The target was coenzyme PQQ synthesis protein D (PqqD) from Actinomycetes: METFLRSELELAVTEYGAVLLDLRDGQYWQLSRTAARVVQALRDGRGRDGAVADLTSHFDVAVERARQDVDTLLDELRSAGLAVR

The starting antibody Fv, numbered sequentially along its heavy (H:) and light (L:) chains, was: VH: QVQLQESGPGLVKPSETLSLTCTVSGYSISRGYHWGWIRQPPGKGLEWIGSIGANGKANYNPSLKTRVTISVDTSKNQFSLKLSSVTAADTAVYYCARLYMTFSDLLKPLGEPKEIWGQGTMVTVSS VL: QSALTQPPSASGSPGQSVTISCTGTSSDVGGYNYVSWYQQHPGKAPKLMIYEVSKRPSGVPDRFSGSKSGNTASLTVSGLQAEDEADYYCSSVGSSRTLVFGGGTKLTVL

In silico complex, binder last:
Amino acid sequence: METFLRSELELAVTEYGAVLLDLRDGQYWQLSRTAARVVQALRDGRGRDGAVADLTSHFDVAVERARQDVDTLLDELRSAGLAVR
Amino acid sequence: QVQLQESGPGLVKPSETLSLTCTVSGYSISRGYHWGWIRQPPGKGLEWIGSIGANGKANYNPSLKTRVTISVDTSKNQFSLKLSSVTAADTAVYYCARLYMTFSDLLKPLGEPKEIWGQGTMVTVSS
Amino acid sequence: QSALTQPPSASGSPGQSVTISCTGTSSDVGGYNYVSWYQQHPGKAPKLMIYEVSKRPSGVPDRFSGSKSGNTASLTVSGLQAEDEADYYCSSVGSSRTLVFGGGTKLTVL
Repeated sequence: METFLRSELELAVTEYGAVLLDLRDGQYWQLSRTAARVVQALRDGRGRDGAVADLTSHFDVAVERARQDVDTLLDELRSAGLAVR
Repeated sequence: QVQLQESGPGLVKPSETLSLTCTVSGYSISRGYHWGWIRQPPGKGLEWIGSIGANGKANYNPSLKTRVTISVDTSKNQFSLKLSSVTAADTAVYYCARLYMTFSDLLKPLGEPKEIWGQGTMVTVSS
Repeated sequence: QSALTQPPSASGSPGQSVTISCTGTSSDVGGYNYVSWYQQHPGKAPKLMIYEVSKRPSGVPDRFSGSKSGNTASLTVSGLQAEDEADYYCSSVGSSRTLVFGGGTKLTVL
């Protein structure tokens, strides 16, 4: 099991990406369109590799750039206390 | 109300390790934001020393990174600074802070940042 | 890693405007939209006045404004008041997940 998002988070998809609400303190977080796909993949249990596949399938991005965006977002989620692992 | 308080010795001998603790009340350090140390030599400007995230991963000022360790103790709701091999140049007011920092557009907090600074503690390096 | 460049001093009369510059590189001010400005009165901790180049936290008057062009950010204080006399520092995030401050500007209200 890779990164696991906290269960106290609510996700609302928007035209420009998504908004993530942390119910513990009411903090809203803005996600870009690529970050929204990564979060959806994590919530679906498809892990890092599933998130990379989603980005390369839905955006015109190279695999290496997709990997970097996924890894950057995972690090930011952990630093923000939004991930359990 | 969130408060940050620096504690530690105000006098450190040259070549020894400067050790400070920041106690956070009213907020869990395991939640978002970056927990930072900043210093200010007398009559001079602010210098970022480093910051630590909720996951315990620290980033450091490149000019200091070989001498600096920042760590977190979630059970005590504290984070700390150790600066080794100090000299008179390390004499400064040391602040701890909950800092608004973000490095990409992938994830960022909405709304105003809730930065909080401690009152600062003077540390003098003297023989 | 060098501090961001600020003028060491600035001044203006009550009611006037003053602009303080903050020059960095493409690896910090030029490369990121995460520039902040801090006000520091003597003996006090810095107070955040501007974040994300131009946004104000609650309680900061709208006479404080920020902008950026290329590698240079600017803080403008309009309608100067005596309490605006303080030191002002800019900061920017940088590459390698760093934070860098400017050298500071002492603002005098004449």

Nothing was measured at the bench, so all structures and changes in binding are a model's predictions.

The first mutant, H:G32S + H:K57R + H:S104T, left computed binding about level. H:Ser32 kept glycine's backbone hydrogen bond to target Ala80 and added packing against Ala80 and Trp29. H:Arg57 preserved the salt bridge to target Asp75 but sat near the like charge of Arg78, while H:Thr104 traded a hydrogen bond to target Glu76 for packing. Gains and losses may have cancelled, and the starting sequence remained the working design.

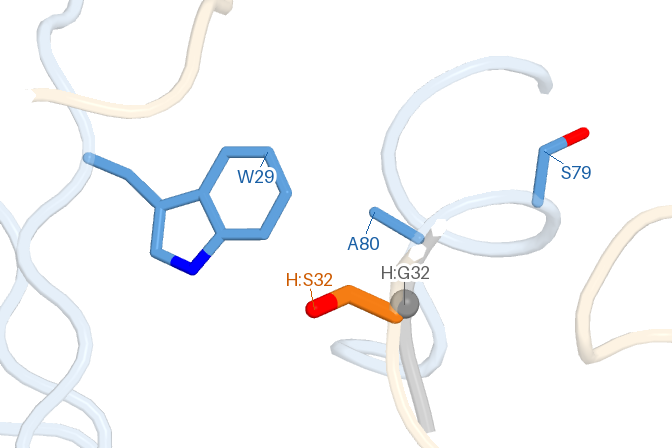
H:G32S is shown with target Trp29, Ser79 and Ala80, with the old side chain gray, the new one orange and the target residues blue. Throughout, dashed lines are the polar contacts of just the one model drawn; some don't hold up in repeat predictions, and the text doesn't count them.

With H:F103K, computed binding went down. The phenylalanine in CDR-H3 had only grazed target Glu76, and the lysine found no steady partner. A salt bridge appeared between L:Arg97 and target Asp75, so the contacts did not explain the decline. The edit was dropped.

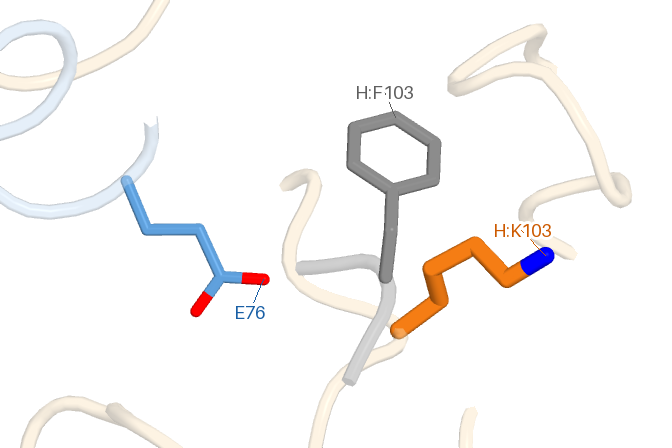
H:F103K is shown with target Glu76.

H:R31Q + H:N55K + H:S104K sent computed binding far down, and the complex could not be placed reliably. Previously, H:Arg31 had rested against target Arg24 and Asp25, H:Asn55 had lain against Arg78 and Ser79, and H:Ser104 had hydrogen-bonded to Glu76. A lysine facing target Arg78 may have been repelled, but no single edit could be blamed, and none was kept.

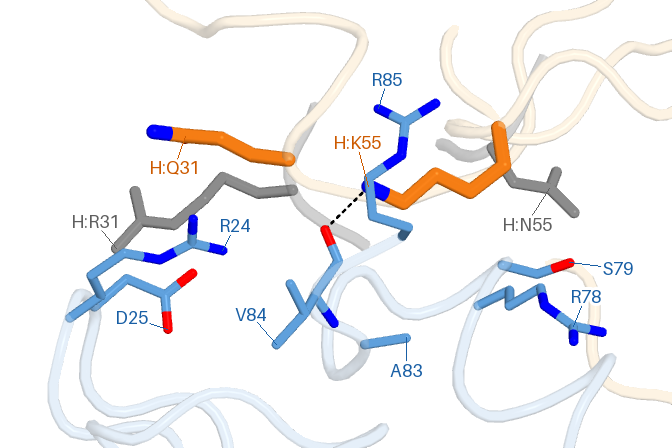
H:R31Q and H:N55K are shown with target residues including Arg24, Asp25, Arg78 and Ser79.

For H:R31G + H:F103L + H:K108R, computed binding went down. Glycine gave up H:Arg31's packing against target Arg24 and Asp25, along with its hydrogen bond to the Arg24 backbone. H:Leu103 remained marginal to target Glu76, and H:Arg108 held the backbone bond to target Gln30 but lost lysine's packing there. The lost contacts plausibly outweighed a new salt bridge from L:Arg97 to target Asp75. The working design stood.

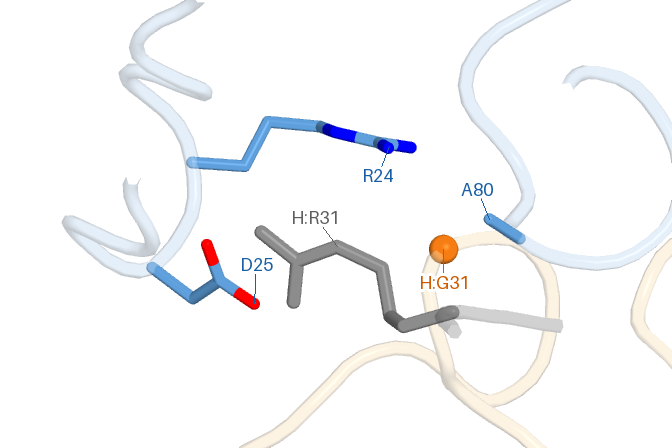
H:R31G is shown with target Arg24, Asp25 and Ala80.

The single edit H:N55D made computed binding go up and entered the working design. In CDR-H2, the asparagine had leaned on Arg78 and Ser79 of a target helix. Aspartate retained only the Arg78 contact, and H:Leu110 lost its packing against target Gln30. A negative charge beside the target arginine was the likeliest benefit, although no salt bridge was modelled.

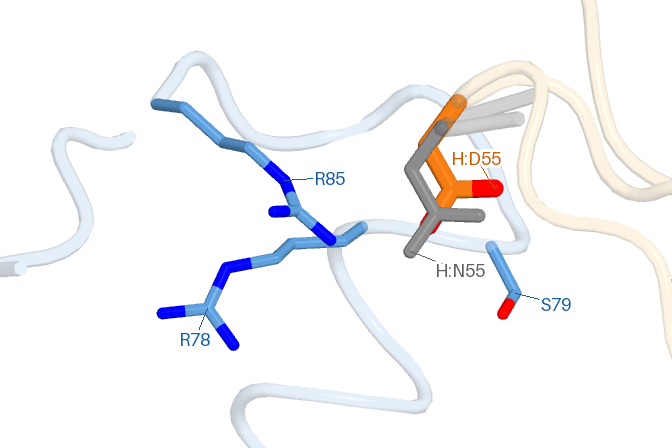
H:N55D is shown with target Arg78, Ser79 and Arg85.

With H:K108R + H:P109R + H:G111N, computed binding went up. This part of CDR-H3 ran along a target strand. H:Arg108 kept both the backbone bond and the packing with target Gln30. H:Arg109 lay against target Trp29, as proline had, and added a hydrogen bond to Gln27. Where glycine had made no lasting contact, H:Asn111 met target Gln27 and bonded to the Tyr28 backbone.

Elsewhere, H:His34 gained a hydrogen bond to target Ser79, H:Leu110 regained Gln30, and H:Leu107 lost Leu31. The added polar bonds along the strand probably helped, though the edits were not separated. All three were carried forward.

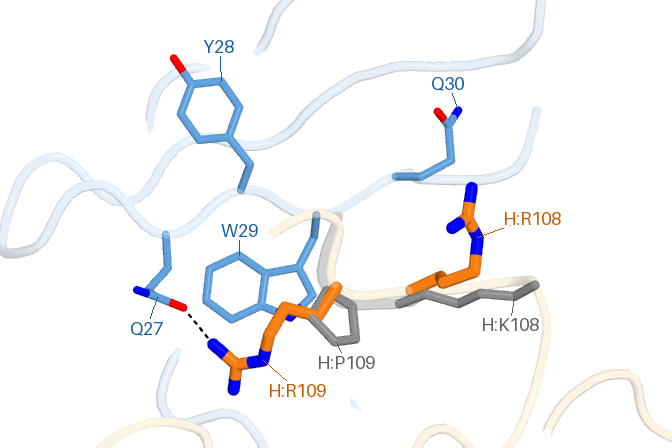
H:P109R and H:K108R are shown with target Gln27, Tyr28, Trp29 and Gln30.

H:R108W + H:R109E + L:R97E drove computed binding sharply down, leaving no trustworthy arrangement of the complex. The heavy-chain arginines had engaged target Gln27, Trp29 and Gln30, while L:Arg97 had hovered near target Asp75 and Glu76. Glutamate beside that acidic pair may have been repelled, but the bulky tryptophan or the other charge reversal could also have been responsible. The mutant was set aside.

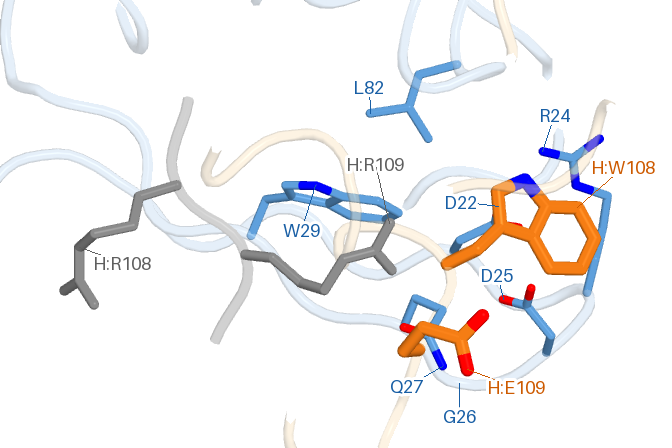
H:R108W and H:R109E are laid onto the earlier design's pose, with target residues including Asp22, Asp25, Gln27 and Trp29.

After H:S30T + H:H34F + H:T102P, computed binding hardly moved. H:Thr30 skimmed target Gly81 as serine had, and neither residue at H:102 had a steady target contact. H:Phe34 replaced histidine's hydrogen bond to target Ser79 with packing, and H:Phe103 settled against target Trp29, Glu76 and Ser79. More contact brought no clear predicted gain, so the working design was unchanged.

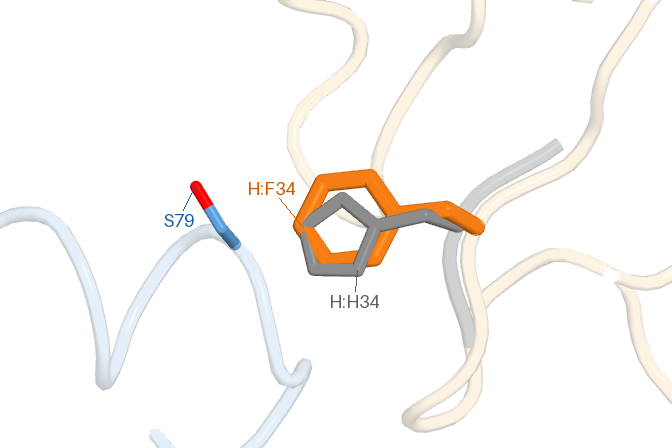
H:H34F is shown with target Ser79.

The mutant H:D55N + H:L106S + H:R108V took computed binding down and was discarded. H:Ser106 kept the backbone bond to target Ser32 but lost leucine's packing against the helical residues Ala35, Thr72 and Leu73. H:Val108 likewise kept its backbone bond to target Gln30 without the packing. H:Asn55 touched the same residues as aspartate but lacked its charge, and H:His34 lost its bond to target Ser79. Backbone pairing apparently could not make up for what the side chains had supplied.

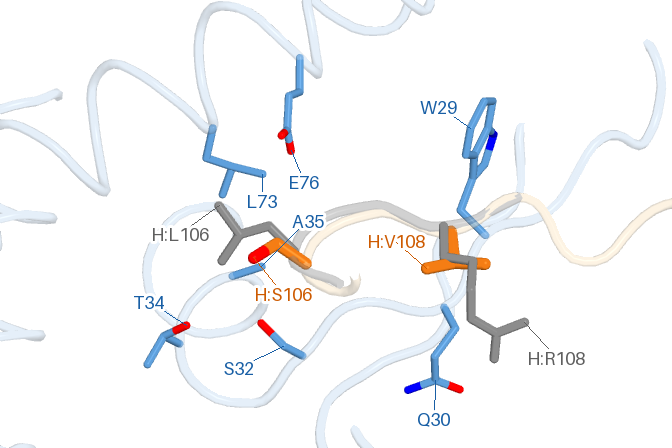
H:L106S and H:R108V are shown with target residues including Gln30, Ser32, Ala35 and Leu73.

With H:D55G + H:L106W + H:N111S, computed binding went down. H:Gly55 exchanged packing for a backbone bond to target Arg78. H:Trp106 reached target Asp69 and still met Leu73, but left Ala35 and Thr72. H:Ser111 added bonds to the target strand, and H:Lys57 formed a salt bridge with Asp75, whereas H:Leu110 lost Val19 and H:His34 lost Ser79. A poorly fitting tryptophan or the missing aspartate may have outweighed the gains. None of the edits was retained.

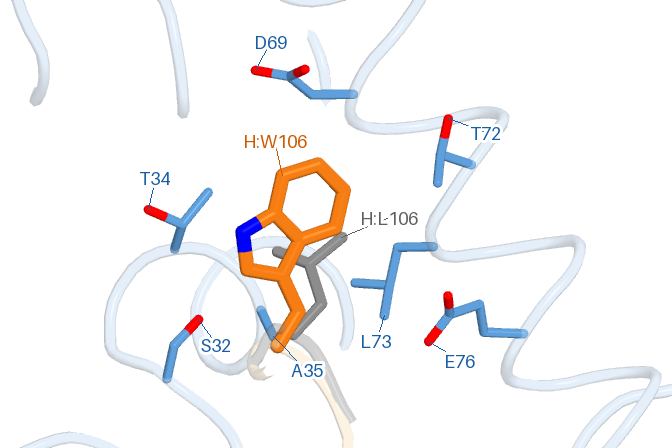
H:L106W is shown with target residues including Ala35, Asp69, Thr72 and Leu73.

H:D55T + H:S104G + L:R97M brought computed binding steeply down. H:Thr55 scarcely reached target Arg78, H:Gly104 lacked the hydroxyl that had bonded to Glu76, and L:Met97 removed a positive charge near Asp75. Hydrogen bonds from H:Gly32, H:His34 and H:Ala54 to target Ser79 or Ala80 also vanished. Although H:Leu107 gained a backbone bond to target Glu76, the modelled hold on this helix seemed broadly loosened, and the mutant was dropped.

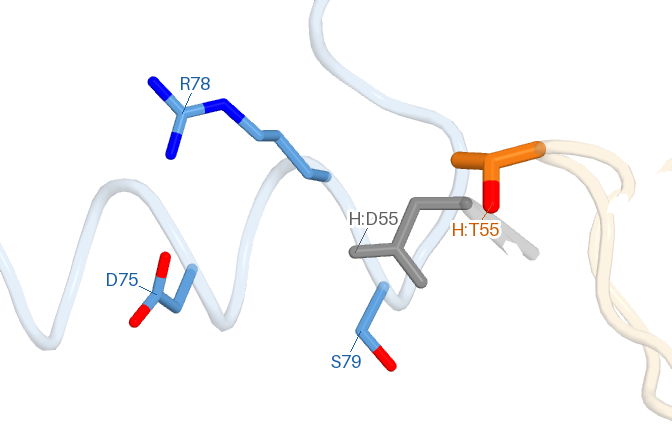
H:D55T is shown with target Asp75, Arg78 and Ser79.

Under H:R31G + H:D55N + L:S95P, computed binding went down. H:Gly31 lost arginine's packing against target Arg24, and neighbouring H:Gly32 lost its backbone bond to Ala80. H:Asn55 preserved aspartate's contacts without the charge, while L:95 stayed clear of the target. The heavy-chain edits were the likelier cause, particularly since H:D55N reversed an earlier gain. The working design stayed as it was.

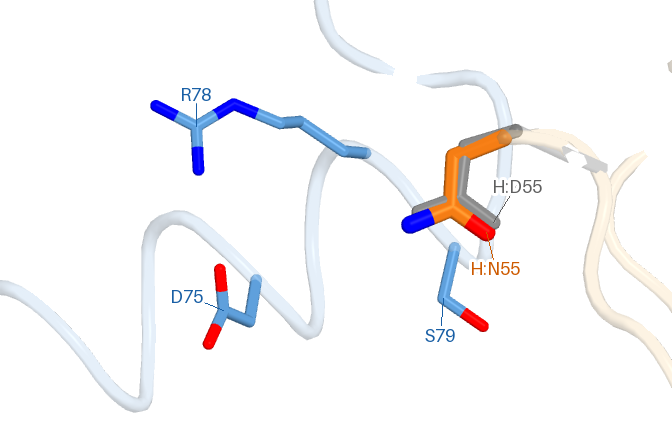
H:D55N is shown with target Asp75, Arg78 and Ser79.

On its own, H:F103L moved computed binding down and was not adopted. Both side chains merely brushed target Glu76, so the contacts offered no explanation.

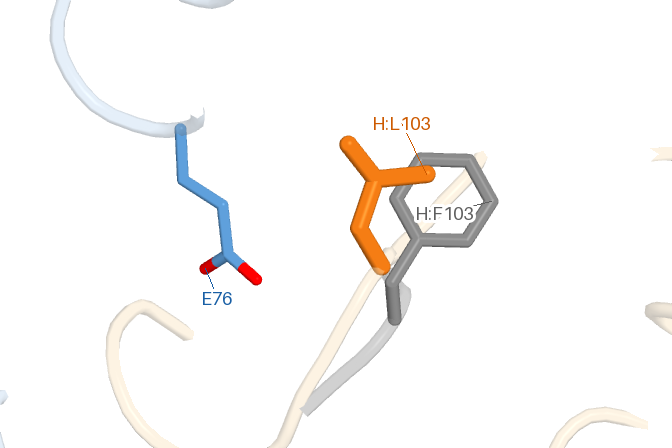
H:F103L is shown with target Glu76.

H:S30T alone left computed binding essentially unchanged and was not kept. Either residue sat at the fringe of the interface by target Gly81. The bond from H:His34 to target Ser79 disappeared, suggesting that it contributed little.

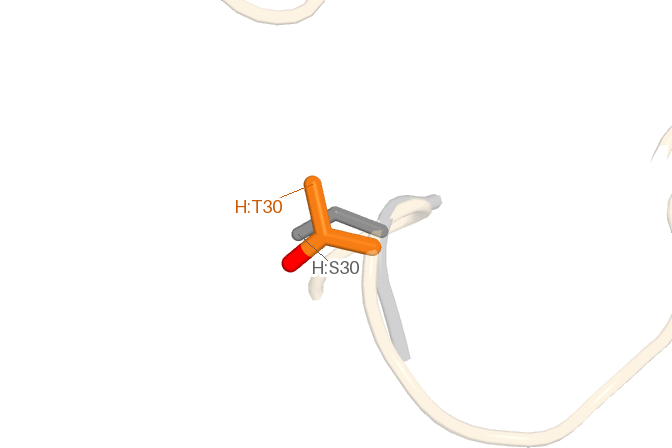
H:S30T is shown with no target residue close enough to draw.

With H:F103L + L:Y32D + L:S95P, computed binding went up, and all three edits joined the working design. H:Leu103 now packed against target Glu76, which phenylalanine had only grazed. Neither light-chain position contacted the target steadily before or after, but L:Arg97 gained a salt bridge to target Asp75 and a hydrogen bond to its backbone. Meanwhile, H:Asp55 came near that same negative charge, and H:His34 lost its bond to target Ser79. Because H:F103L alone had been unfavourable, one or both light-chain edits apparently made the difference, perhaps by positioning L:Arg97.

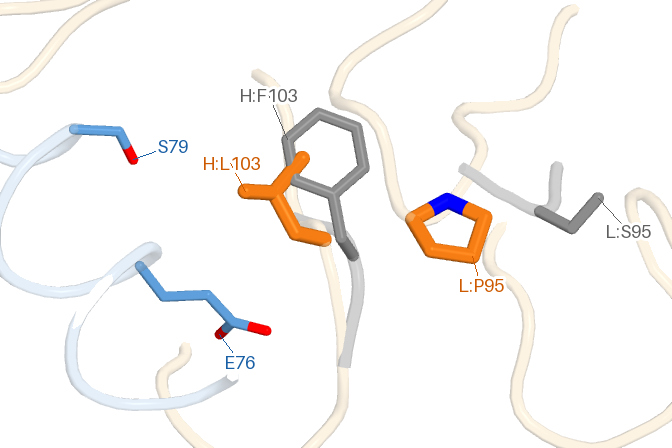
H:F103L and L:S95P are shown with target Glu76 and Ser79.

This mutant was the best overall, with computed binding far above the start and a confidently predicted interface. It carried H:N55D + H:F103L + H:K108R + H:P109R + H:G111N + L:Y32D + L:S95P.

Its sequence was: VH: QVQLQESGPGLVKPSETLSLTCTVSGYSISRGYHWGWIRQPPGKGLEWIGSIGADGKANYNPSLKTRVTISVDTSKNQFSLKLSSVTAADTAVYYCARLYMTLSDLLRRLNEPKEIWGQGTMVTVSS VL: QSALTQPPSASGSPGQSVTISCTGTSSDVGGDNYVSWYQQHPGKAPKLMIYEVSKRPSGVPDRFSGSKSGNTASLTVSGLQAEDEADYYCSSVGPSRTLVFGGGTKLTVL

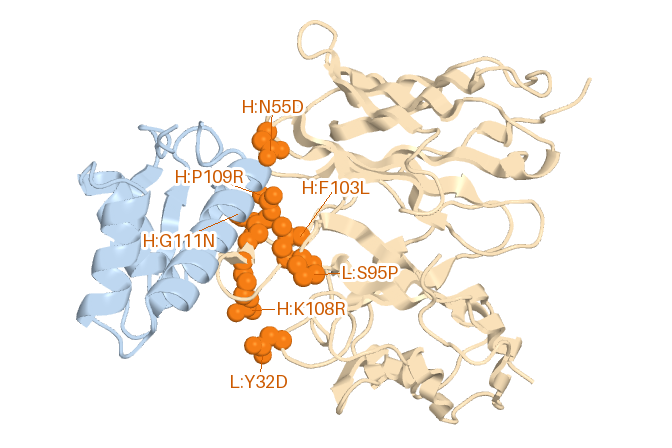
The whole final complex is shown with the target pale blue, the binder pale orange and the side chains that differ from the start as orange spheres.

The predictions favoured a CDR-H3 whose backbone at H:106, H:108 and H:110 paired with target Ser32, Gln30 and Tyr28. Leucines supplied the hydrophobic packing: H:Leu106 against target Ala35 and Leu73, H:Leu107 against Trp29, Leu77 and Leu82, and H:Leu110 against Val19 and the strand, though the latter two leucines were never varied. Arginines at H:108 and H:109 and asparagine at H:111 were favoured as a group, adding hydrogen bonds around target Gln27.

Along the target helix, the preference was for aspartate at H:55 by Arg78, arginine at L:97 by Asp75 and a small hydroxyl side chain at H:104 by Glu76. H:Arg31 appeared worth keeping beside the target's Arg24 and Asp25. Leucine at H:103 was favoured only alongside the light-chain edits, and lysine there was disfavoured. On the less direct evidence of combined edits, the predictions also argued against removing H:Arg31, making H:106 much smaller or larger, and reversing the charges at H:55, H:109 or L:97.